Designing a nanobody against a Rotaria PB1 domain-containing protein

The target is a PB1 domain-containing protein from Rotaria, possibly just one domain of it.

Target sequence: MVLFDLMMLSLLEVKSKFGAEFRRFELDRKNPIKFDDFHKLIEDLHGLQNIAFHITYLDKDGELLSINNDTIIEHMLRVYSGLLRIFVQRKGKEIVCQLDRETD

Starting nanobody: QVQLQESGGGLVQAGGSLRLSCAASGTIRRINIMGWYRQAPGKERELVAGIFSNGREVYADSVKSRFTISRDNAKNTVYLQMNSLKPEDTAVYYCAAARRSPGPEYYWGQGTQVTVSS

Here is the predicted structure of the unmutated complex.
């Protein structure tokens, strides 16, 4: 049946990377997740309870931009149609990130 | 490896109500959409209602305001409350589930008959 296919088009696929760990999930473009719920989702997804972390995404120009509020999430959901790649990193690890990205 | 089990079908008079249930089991992680299709004799299977994992609902125009889909995430069960039933609602109702990633997968129940007599 084709109509579930149409419903599936309202979902944005996301691939999340934390260190060597990759996870996939989907976000609803027509009922945008709030940042606090998104942060909790990422926390649960990568098992980061009681760990400070921040989240970036790779934009169309190849730049890493922070995901830290509802407005950024709404923008991502509006402009991206394919797989969105996000990166999760413990706070305090940003400076050495090139050393941590040799393998995946 | 998702199994879907429907219940609640039967015979009902026009204007009456029925409530369908669909319990999902197996490898149900990351099911994005659950819902109901129906197929009347000689007709193609059509979407009746769907619900996303975040609670957003979709309805066919023919059943809006009369049917309500809901889900109980703890039980991995979706329900279809069908009110003000008409003979045109007579069909086999199939529970369906879909997952988007890593590639689309669809799962179907065996179907339950709903017959609305005039």
């Amino acid at each position: 049946m084709v109509l579930f296919d149409l419903m599936m088009l309202s979902l944005l696929e996301v691939k999340s990377k934390f260190g060597a760990e990759f996870r996939r999930f989907e976000l609803d473009r027509k009922n945008p997740i709030k940042f606090d719920d998104f942060h909790k989702l990422i926390e649960d997804l990568h098992g980061l309870q009681n760990i400070a972390f921040h989240i970036t995404y790779l934009d169309k120009d190849g730049e890493l931009l922070s995901i830290n509020n509802d407005t950024i999430i709404e923008h991502m959901l509006r402009v991206y149609s394919g797989l969105l790649r996000i990166f999760v990193q413990r706070k305090g690890k940003e400076i050495v990130c090139q050393l941590d990205r040799e393998t995946d | 490896q998702v199994q879907l089990q429907e219940s609640g079908g039967g015979l009902v008079q026009a204007g009456g109500s029925l409530r369908l249930s669909c319990a999902a089991s197996g490898t149900i992680r990351r099911i994005n959409i659950m819902g109901w299709y129906r197929q009347a004799p000689g007709k193609e299977r059509e979407l009746v209602a769907g619900i996303f994992s975040n609670g957003r609902e979709v309805y066919a125009d023919s059943v809006k305001s009369r049917f309500t889909i809901s889900r109980d995430n703890a039980k991995n069960t979706v329900y279809l409350q069908m009110n003000s039933l008409k003979p045109e609602d007579t069909a086999v109702y199939y529970c369906a589930a879909a997952r988007r990633s890593p590639g689309p997968e669809y799962y179907w129940g065996q179907g339950t008959q709903v017959t609305v007599s005039s």

The site combines a largely hydrophobic helix near the target's N-terminus, including F4, M7 and M8, with strands carrying L11 and the charged E13, R24, E26 and D28. All structures and binding effects here are computed estimates that no experiment has tested.

Numbering is sequential along each chain, rather than by an antibody scheme. Every swap is in the binder, mostly in its recognition loops, CDR1 to CDR3. Each round modifies the reference, the best design so far, and its swaps are kept only if it scores higher.

Round 1. What follows from I51L, F52L and R56L, all in CDR2?

Prediction: The variant scores far below the reference and has no reliable pose. In the reference, I51 grazes the target's M7, F52 rests on its M7 and L11, and R56 hydrogen-bonds to its S10 and forms a salt bridge with its D28. Leucine cannot make those polar bonds, but the loss cannot be assigned to one swap.

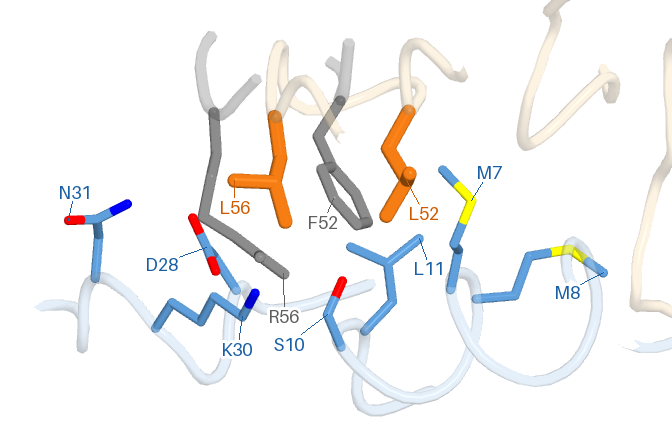
F52L and R56L near the target's M7, S10, L11 and D28, with old side chains gray, new ones orange and target residues blue. Dashes in these pictures mark polar contacts in a single prediction; a bond that most other predictions lack is treated as absent in the text.

Round 2. How does the binder fare with G35L, F52L and R100E?

Prediction: It is far inferior by the score, and its placement is uncertain. R100 in CDR3 normally forms a salt bridge with the target's E13 and lies against its E26, so glutamate there may be repelled. G35L also adds bulk near the target's F4, while F52L trims a hydrophobic contact residue.

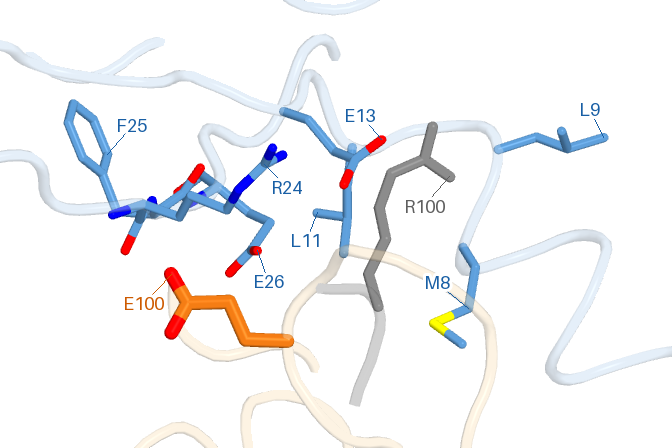
R100E overlaid on the earlier pose, beside the target's M8, E13 and E26.

Round 3. What do R30L, V58L and P104Y do together?

Prediction: They are expected to destabilize the complex greatly, leaving no dependable binding geometry. R30 in CDR1 pairs with the target's E26 and hydrogen-bonds to its R24 backbone, neither of which leucine can do. The other swaps enlarge residues beside the target's M7 and M8. Which change matters is unresolved.

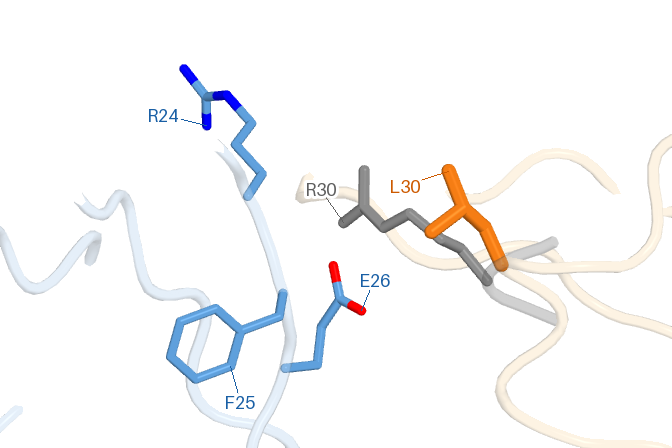
R30L on the earlier pose, with the target's R24, F25 and E26.

Round 4. What is the effect of M34Y, G50F and R99K?

Prediction: The design falls far below the reference and cannot be docked with confidence. The original residues only brush the target's F4, M7 and M8, respectively, so lost contacts explain little. New aromatic rings may crowd the helix or disturb the nanobody's own fold.

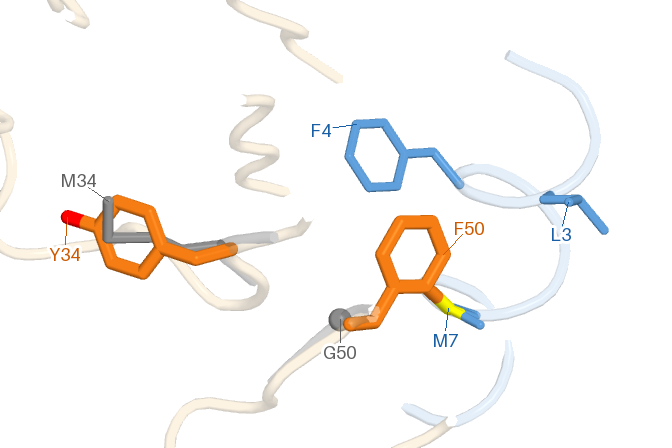
G50F and M34Y near the target's L3, F4 and M7.

Round 5. How do R30K, G35K and A96S compare with the reference?

Prediction: This combination is greatly inferior by the score, with no settled pose. R30K preserves the positive charge facing the target's E26. G35K and A96S, however, put a charge and a hydroxyl near its F4, whose nonpolar ring would probably compensate poorly for burying them.

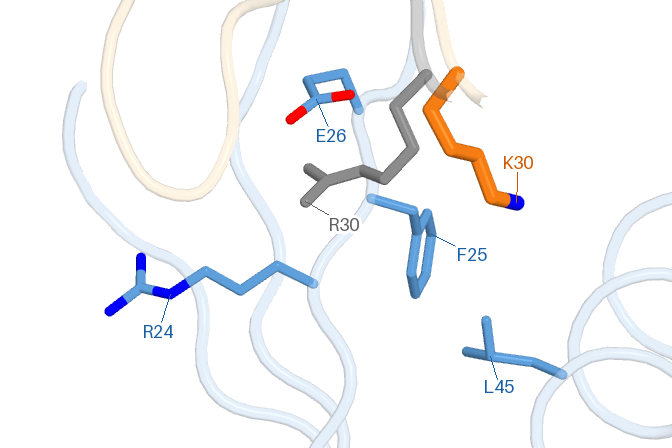
R30K superimposed on the earlier pose, near the target's R24 and E26.

Round 6. What happens with N54D, A96V, A97L and R100G?

Prediction: The complex is modelled as much less stable, and its arrangement is unclear. N54 hydrogen-bonds to the target's D28, where aspartate would bring like charges together. Glycine removes the R100 side chain that reaches the target's E13, and both alanines grow beside its F4. Any of these could contribute.

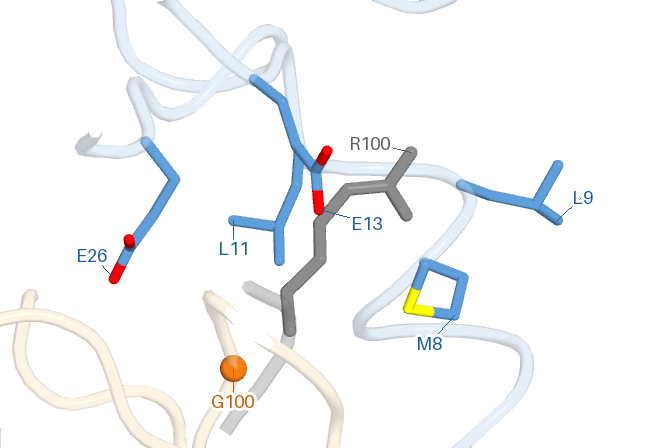
R100G with the target's M8, L11, E13 and E26.

Round 7. Where do A96T, R100G and Y106K leave the design?

Prediction: It scores well below the reference, without a credible pose. A96 and Y106 both lie against the target's F4, and Y106 also hydrogen-bonds to its D5. Lysine could in principle pair with D5, but offers no ring for F4. The arginine that bridges to the target's E13 is gone too.

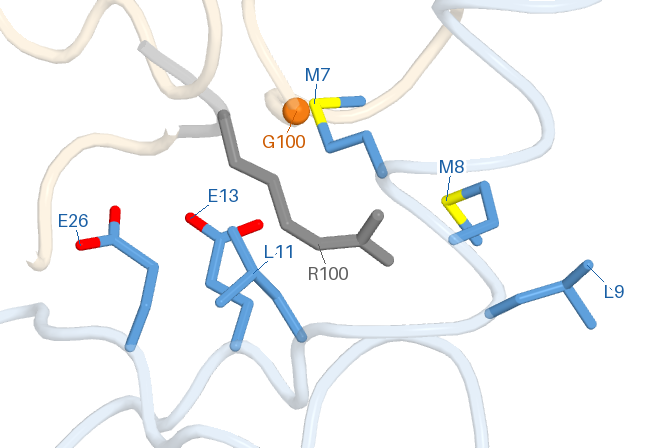
R100G beside the target's M8, L9, E13 and E26.

Round 8. What comes of M34Y, G50M, A97Q and A98F?

Prediction: The swaps are computed to destabilize the complex severely, and no trustworthy pose emerges. A98 sits against the target's F4 and M8, while the other original residues just skim the helix. Every replacement is larger, which suggests that this surface has little spare room.

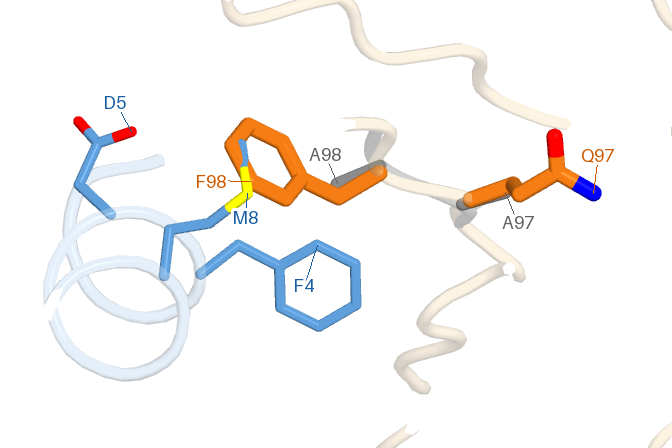
A98F and A97Q placed on the earlier pose, by the target's F4, D5 and M8.

Round 9. How does the score respond to R30Q, I33V, N54H and S101K?

Prediction: It drops far below that of the reference, and the pose is undetermined. I33 in CDR1 spans the target's F4, M7 and M8, which the shorter valine may cover less well. The other swaps alter polar partners of the target's E13, E26 and D28, so no single cause stands out.

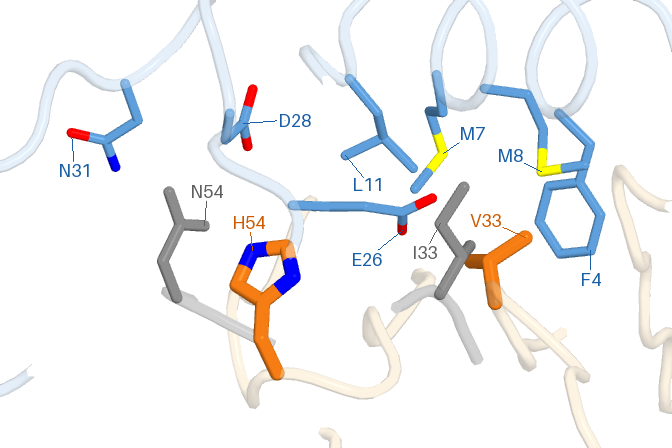
I33V and N54H near the target's F4, M7, M8 and D28.

Round 10. What results from R30G, R100N, S101R and Y106K?

Prediction: The variant is inferior by a wide margin and finds no convincing position on the target. It gives up the arginines paired with the target's E26 and E13, along with the tyrosine on its F4. Adding positive charge at 101 and 106 evidently does not compensate.

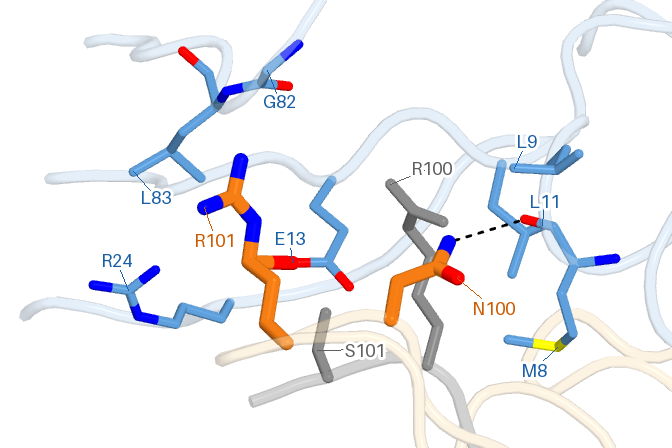
R100N and S101R with the target's M8, E13 and R24.

Round 11. What about I33F, G35S, R56K and A97L?

Prediction: The result scores far lower, and its docking is unreliable. R56K keeps a positive charge for the target's D28, though with shorter reach. The remaining swaps all add volume around the target's F4, making crowding a plausible explanation.

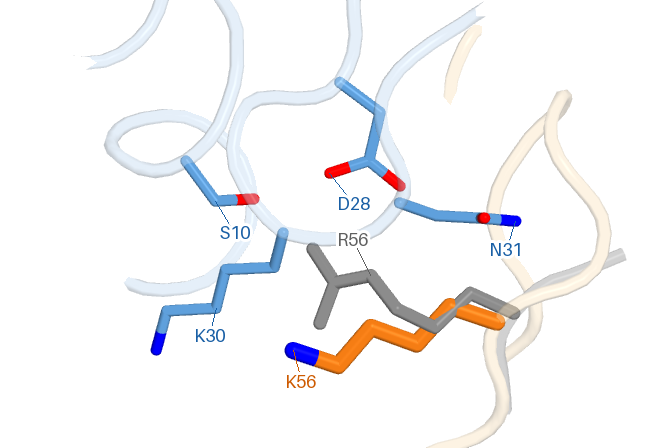
R56K mapped onto the earlier pose, near the target's S10, D28 and K30.

Round 12. How do F52I, P104V and Y106F affect the complex?

Prediction: They are expected to weaken it considerably, with no clear pose remaining. Y106F removes the hydroxyl available to the target's D5, F52I puts a branched side chain by its M7 and L11, and P104V frees the backbone near its M8. Even swaps that preserve hydrophobic character can be costly together.

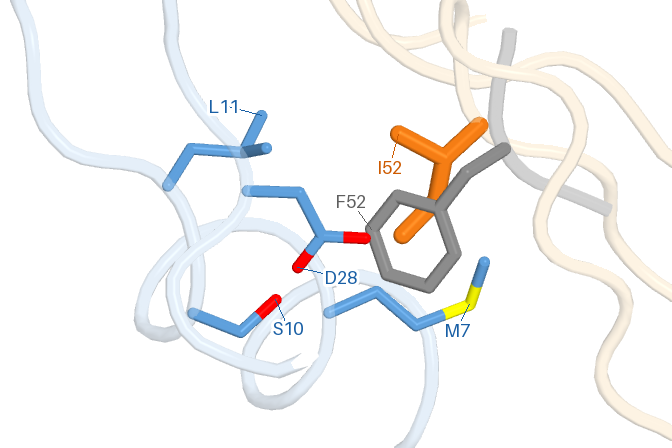
F52I beside the target's M7, S10 and L11.

Round 13. What is the outcome of N32P, S101G and P104I?

Prediction: The variant is superior by the score and becomes the reference, carrying all three swaps forward. Where P104 only grazed the target's M8, I104 lies against both M8 and D5. P32 stays on the target's L11 and E26 but lacks asparagine's hydrogen bond to E26, and the binder's I33 now reaches L11 too.

G101 gives up serine's hydrogen bonds to the target's E13 and E26, and the binder's R30 disengages from the target's R24 and E26. Better nonpolar fit, perhaps with a stiffer CDR1, may outweigh these polar losses, though no swap is tested alone.

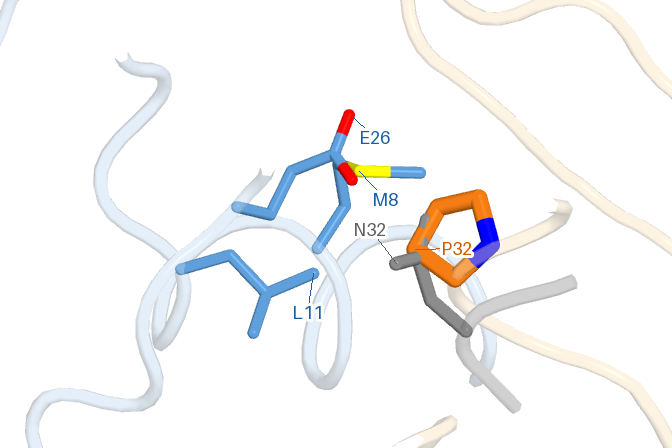
N32P with the target's M8, L11 and E26.

Round 14. What do R29S, I51L and R56L bring?

Prediction: The design scores far below the new reference and lacks a well-defined pose. R29 and I51 have only glancing contact with the target's E26 and M7. In this reference R56 still bonds to the target's S10 and D28, so replacing it may be costly while it holds that role.

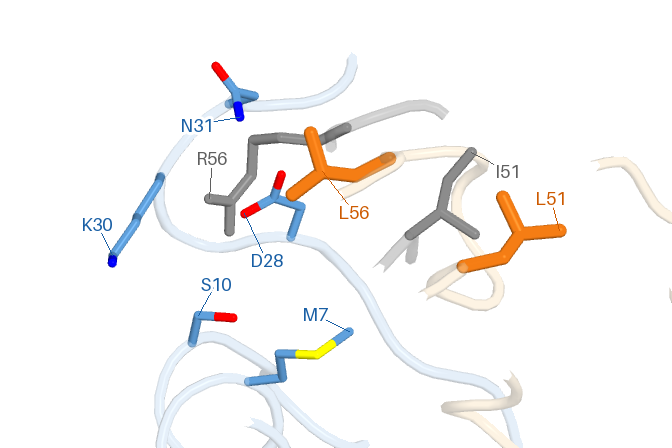
R56L and I51L near the target's M7, S10 and D28.

Round 15. What follows when CDR1 takes R29S, R30S, P32S and I33A?

Prediction: The complex is predicted to be strongly destabilized, and its geometry is doubtful. The arginines make little contact here, but P32 covers the target's L11 and E26, and I33 its F4, M7, M8 and L11. Serine and alanine probably leave much of that patch uncovered.

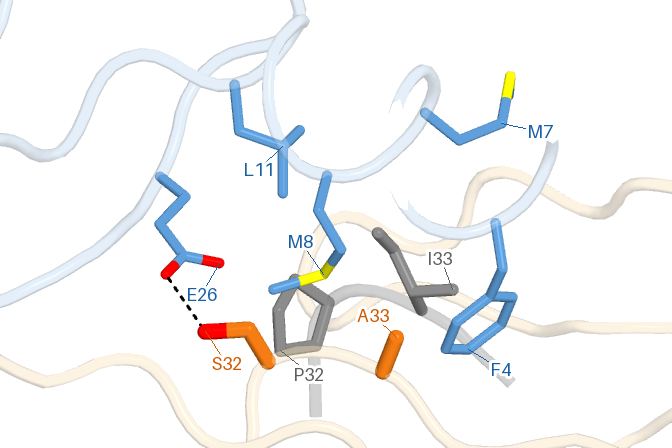
I33A and P32S with the target's F4, M7, M8, L11 and E26.

Round 16. How does the combination R29S, R30S, I31L and P32N perform?

Prediction: It is far inferior by the score, although it retains a pose. Positions 29 to 31 have no lasting target contact afterward, and had almost none before. The restored N32 touches the target's M8 and L11 and hydrogen-bonds to its E26, while the binder's I33 loses L11. These shifts hardly explain so large a drop, but proline may help shape the loop.

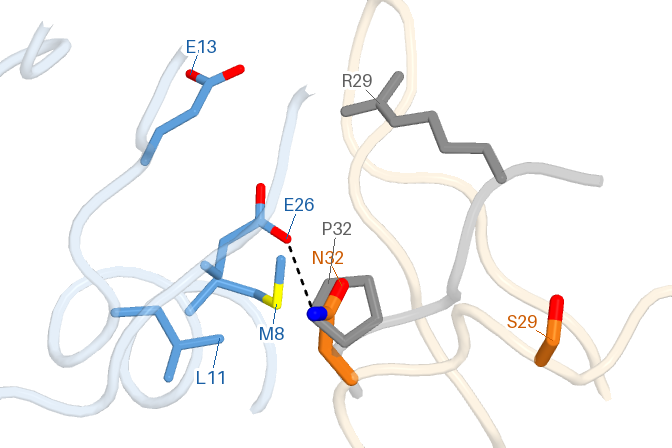
P32N and R29S near the target's M8, L11, E13 and E26.

Round 17. What changes with G35R, F52N, N54Q and R100G?

Prediction: The score falls far below the reference's, and the binder cannot be reliably placed. A charge arrives near the target's F4, and a polar amide replaces the ring on its M7 and L11, both probably poor matches. N54Q lengthens the partner of the target's D28, and R100G strips the side chain lying on its M8 and E13.

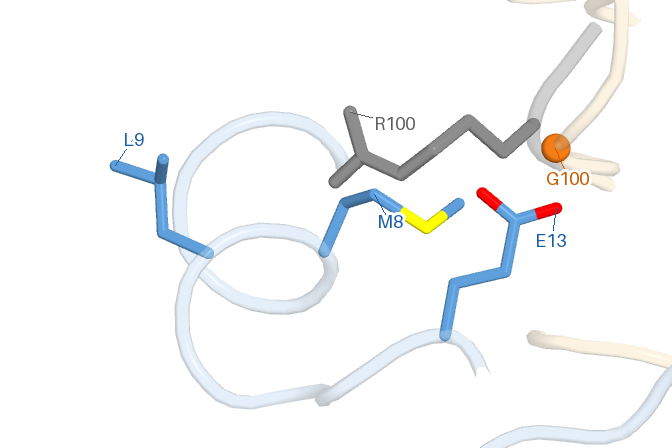
R100G shown on the earlier pose, with the target's M8, L9 and E13.

Round 18. What do I31F, I51L, F52L and V58Y produce?

Prediction: This design scores above the reference and replaces it, with all four swaps kept. L52 maintains contact with the target's M7 and L11, and Y58 presents a broader surface to M7 than valine. F31 stays off the target, and L51 still only skims M7.

Elsewhere, R30 regains its salt bridge with the target's E26, S53 hydrogen-bonds to E26, and P32 reaches the target's E13. Meanwhile I33 leaves the target's L11 and N54 leaves its D28. The gain may reflect a resettling of the loops. I51L and F52L both appeared in round 1, so their value depends on the accompanying changes, or other swaps drive these outcomes.

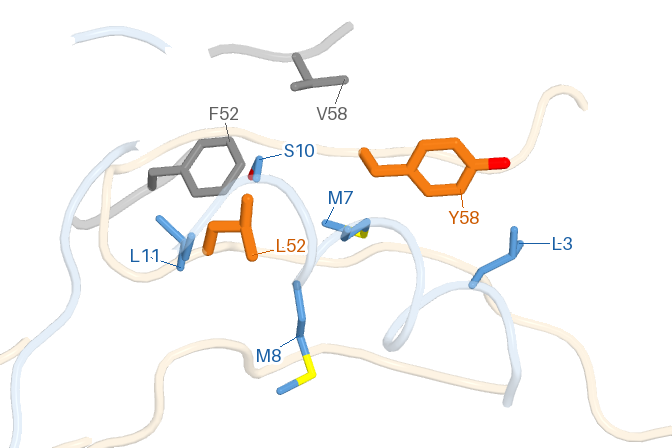
F52L and V58Y beside the target's L3, M7 and L11.

Round 19. What is the effect of R29S, R30S and R56L?

Prediction: The variant scores about level with the reference, which stays. R29 has no steady contact to lose, and R56 by now only brushes the target's S10 and K30. S30 loses the salt bridge to the target's E26, while the binder's N54 regains a hydrogen bond to the target's D28, possibly offsetting it. These arginines appear dispensable in this setting.

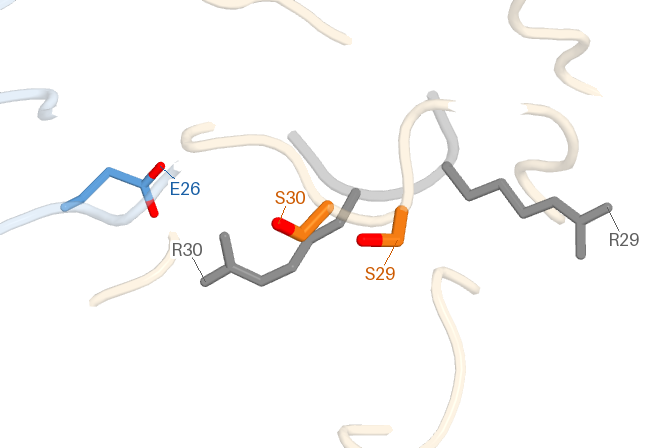
R30S and R29S near the target's E26.

The best design overall comes from round 18 and carries I31F, N32P, I51L, F52L, V58Y, S101G and P104I. It scores far above the starting nanobody, and its interface is predicted with confidence.

Final nanobody: QVQLQESGGGLVQAGGSLRLSCAASGTIRRFPIMGWYRQAPGKERELVAGLLSNGREYYADSVKSRFTISRDNAKNTVYLQMNSLKPEDTAVYYCAAARRGPGIEYYWGQGTQVTVSS

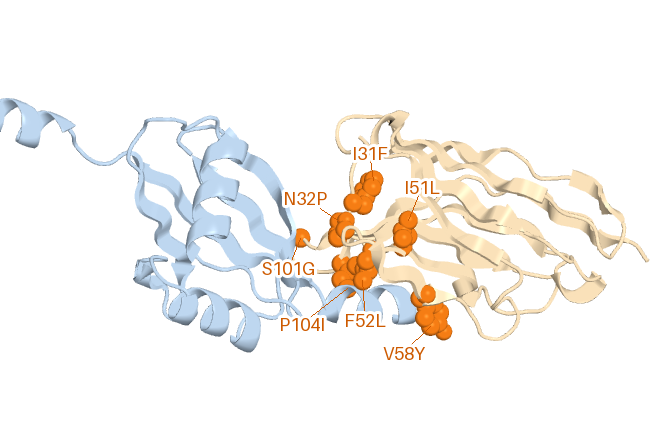
The whole final complex, with the target pale blue, the binder pale orange and side chains that differ from the start as orange spheres.

The predictions favor a binder that covers the target's helix with closely fitting hydrophobic side chains. The binder's I33 spans the target's F4, M7 and M8, L52 and Y58 meet its M7, and I104 meets its M8 and D5. Framework residues Y37, L47 and W108 cover the target's M1, L3 and F4. Y106 suits the helix edge, offering a ring to the target's F4 and a hydroxyl to its D5.

On the strands, the predictions favor proline at binder position 32 against the target's E13 and E26, a hydrogen-bonding S53 for E26, and R100 to pair with E13. The arginines at 29, 30 and 56 look optional in the final design.

Bulk or charge at binder positions 35 and 50, larger residues at 96 to 98, and replacements of I33, R100 or Y106 are best avoided. These appear only in much lower-scoring variants, though always alongside other swaps, so each warning remains an inference.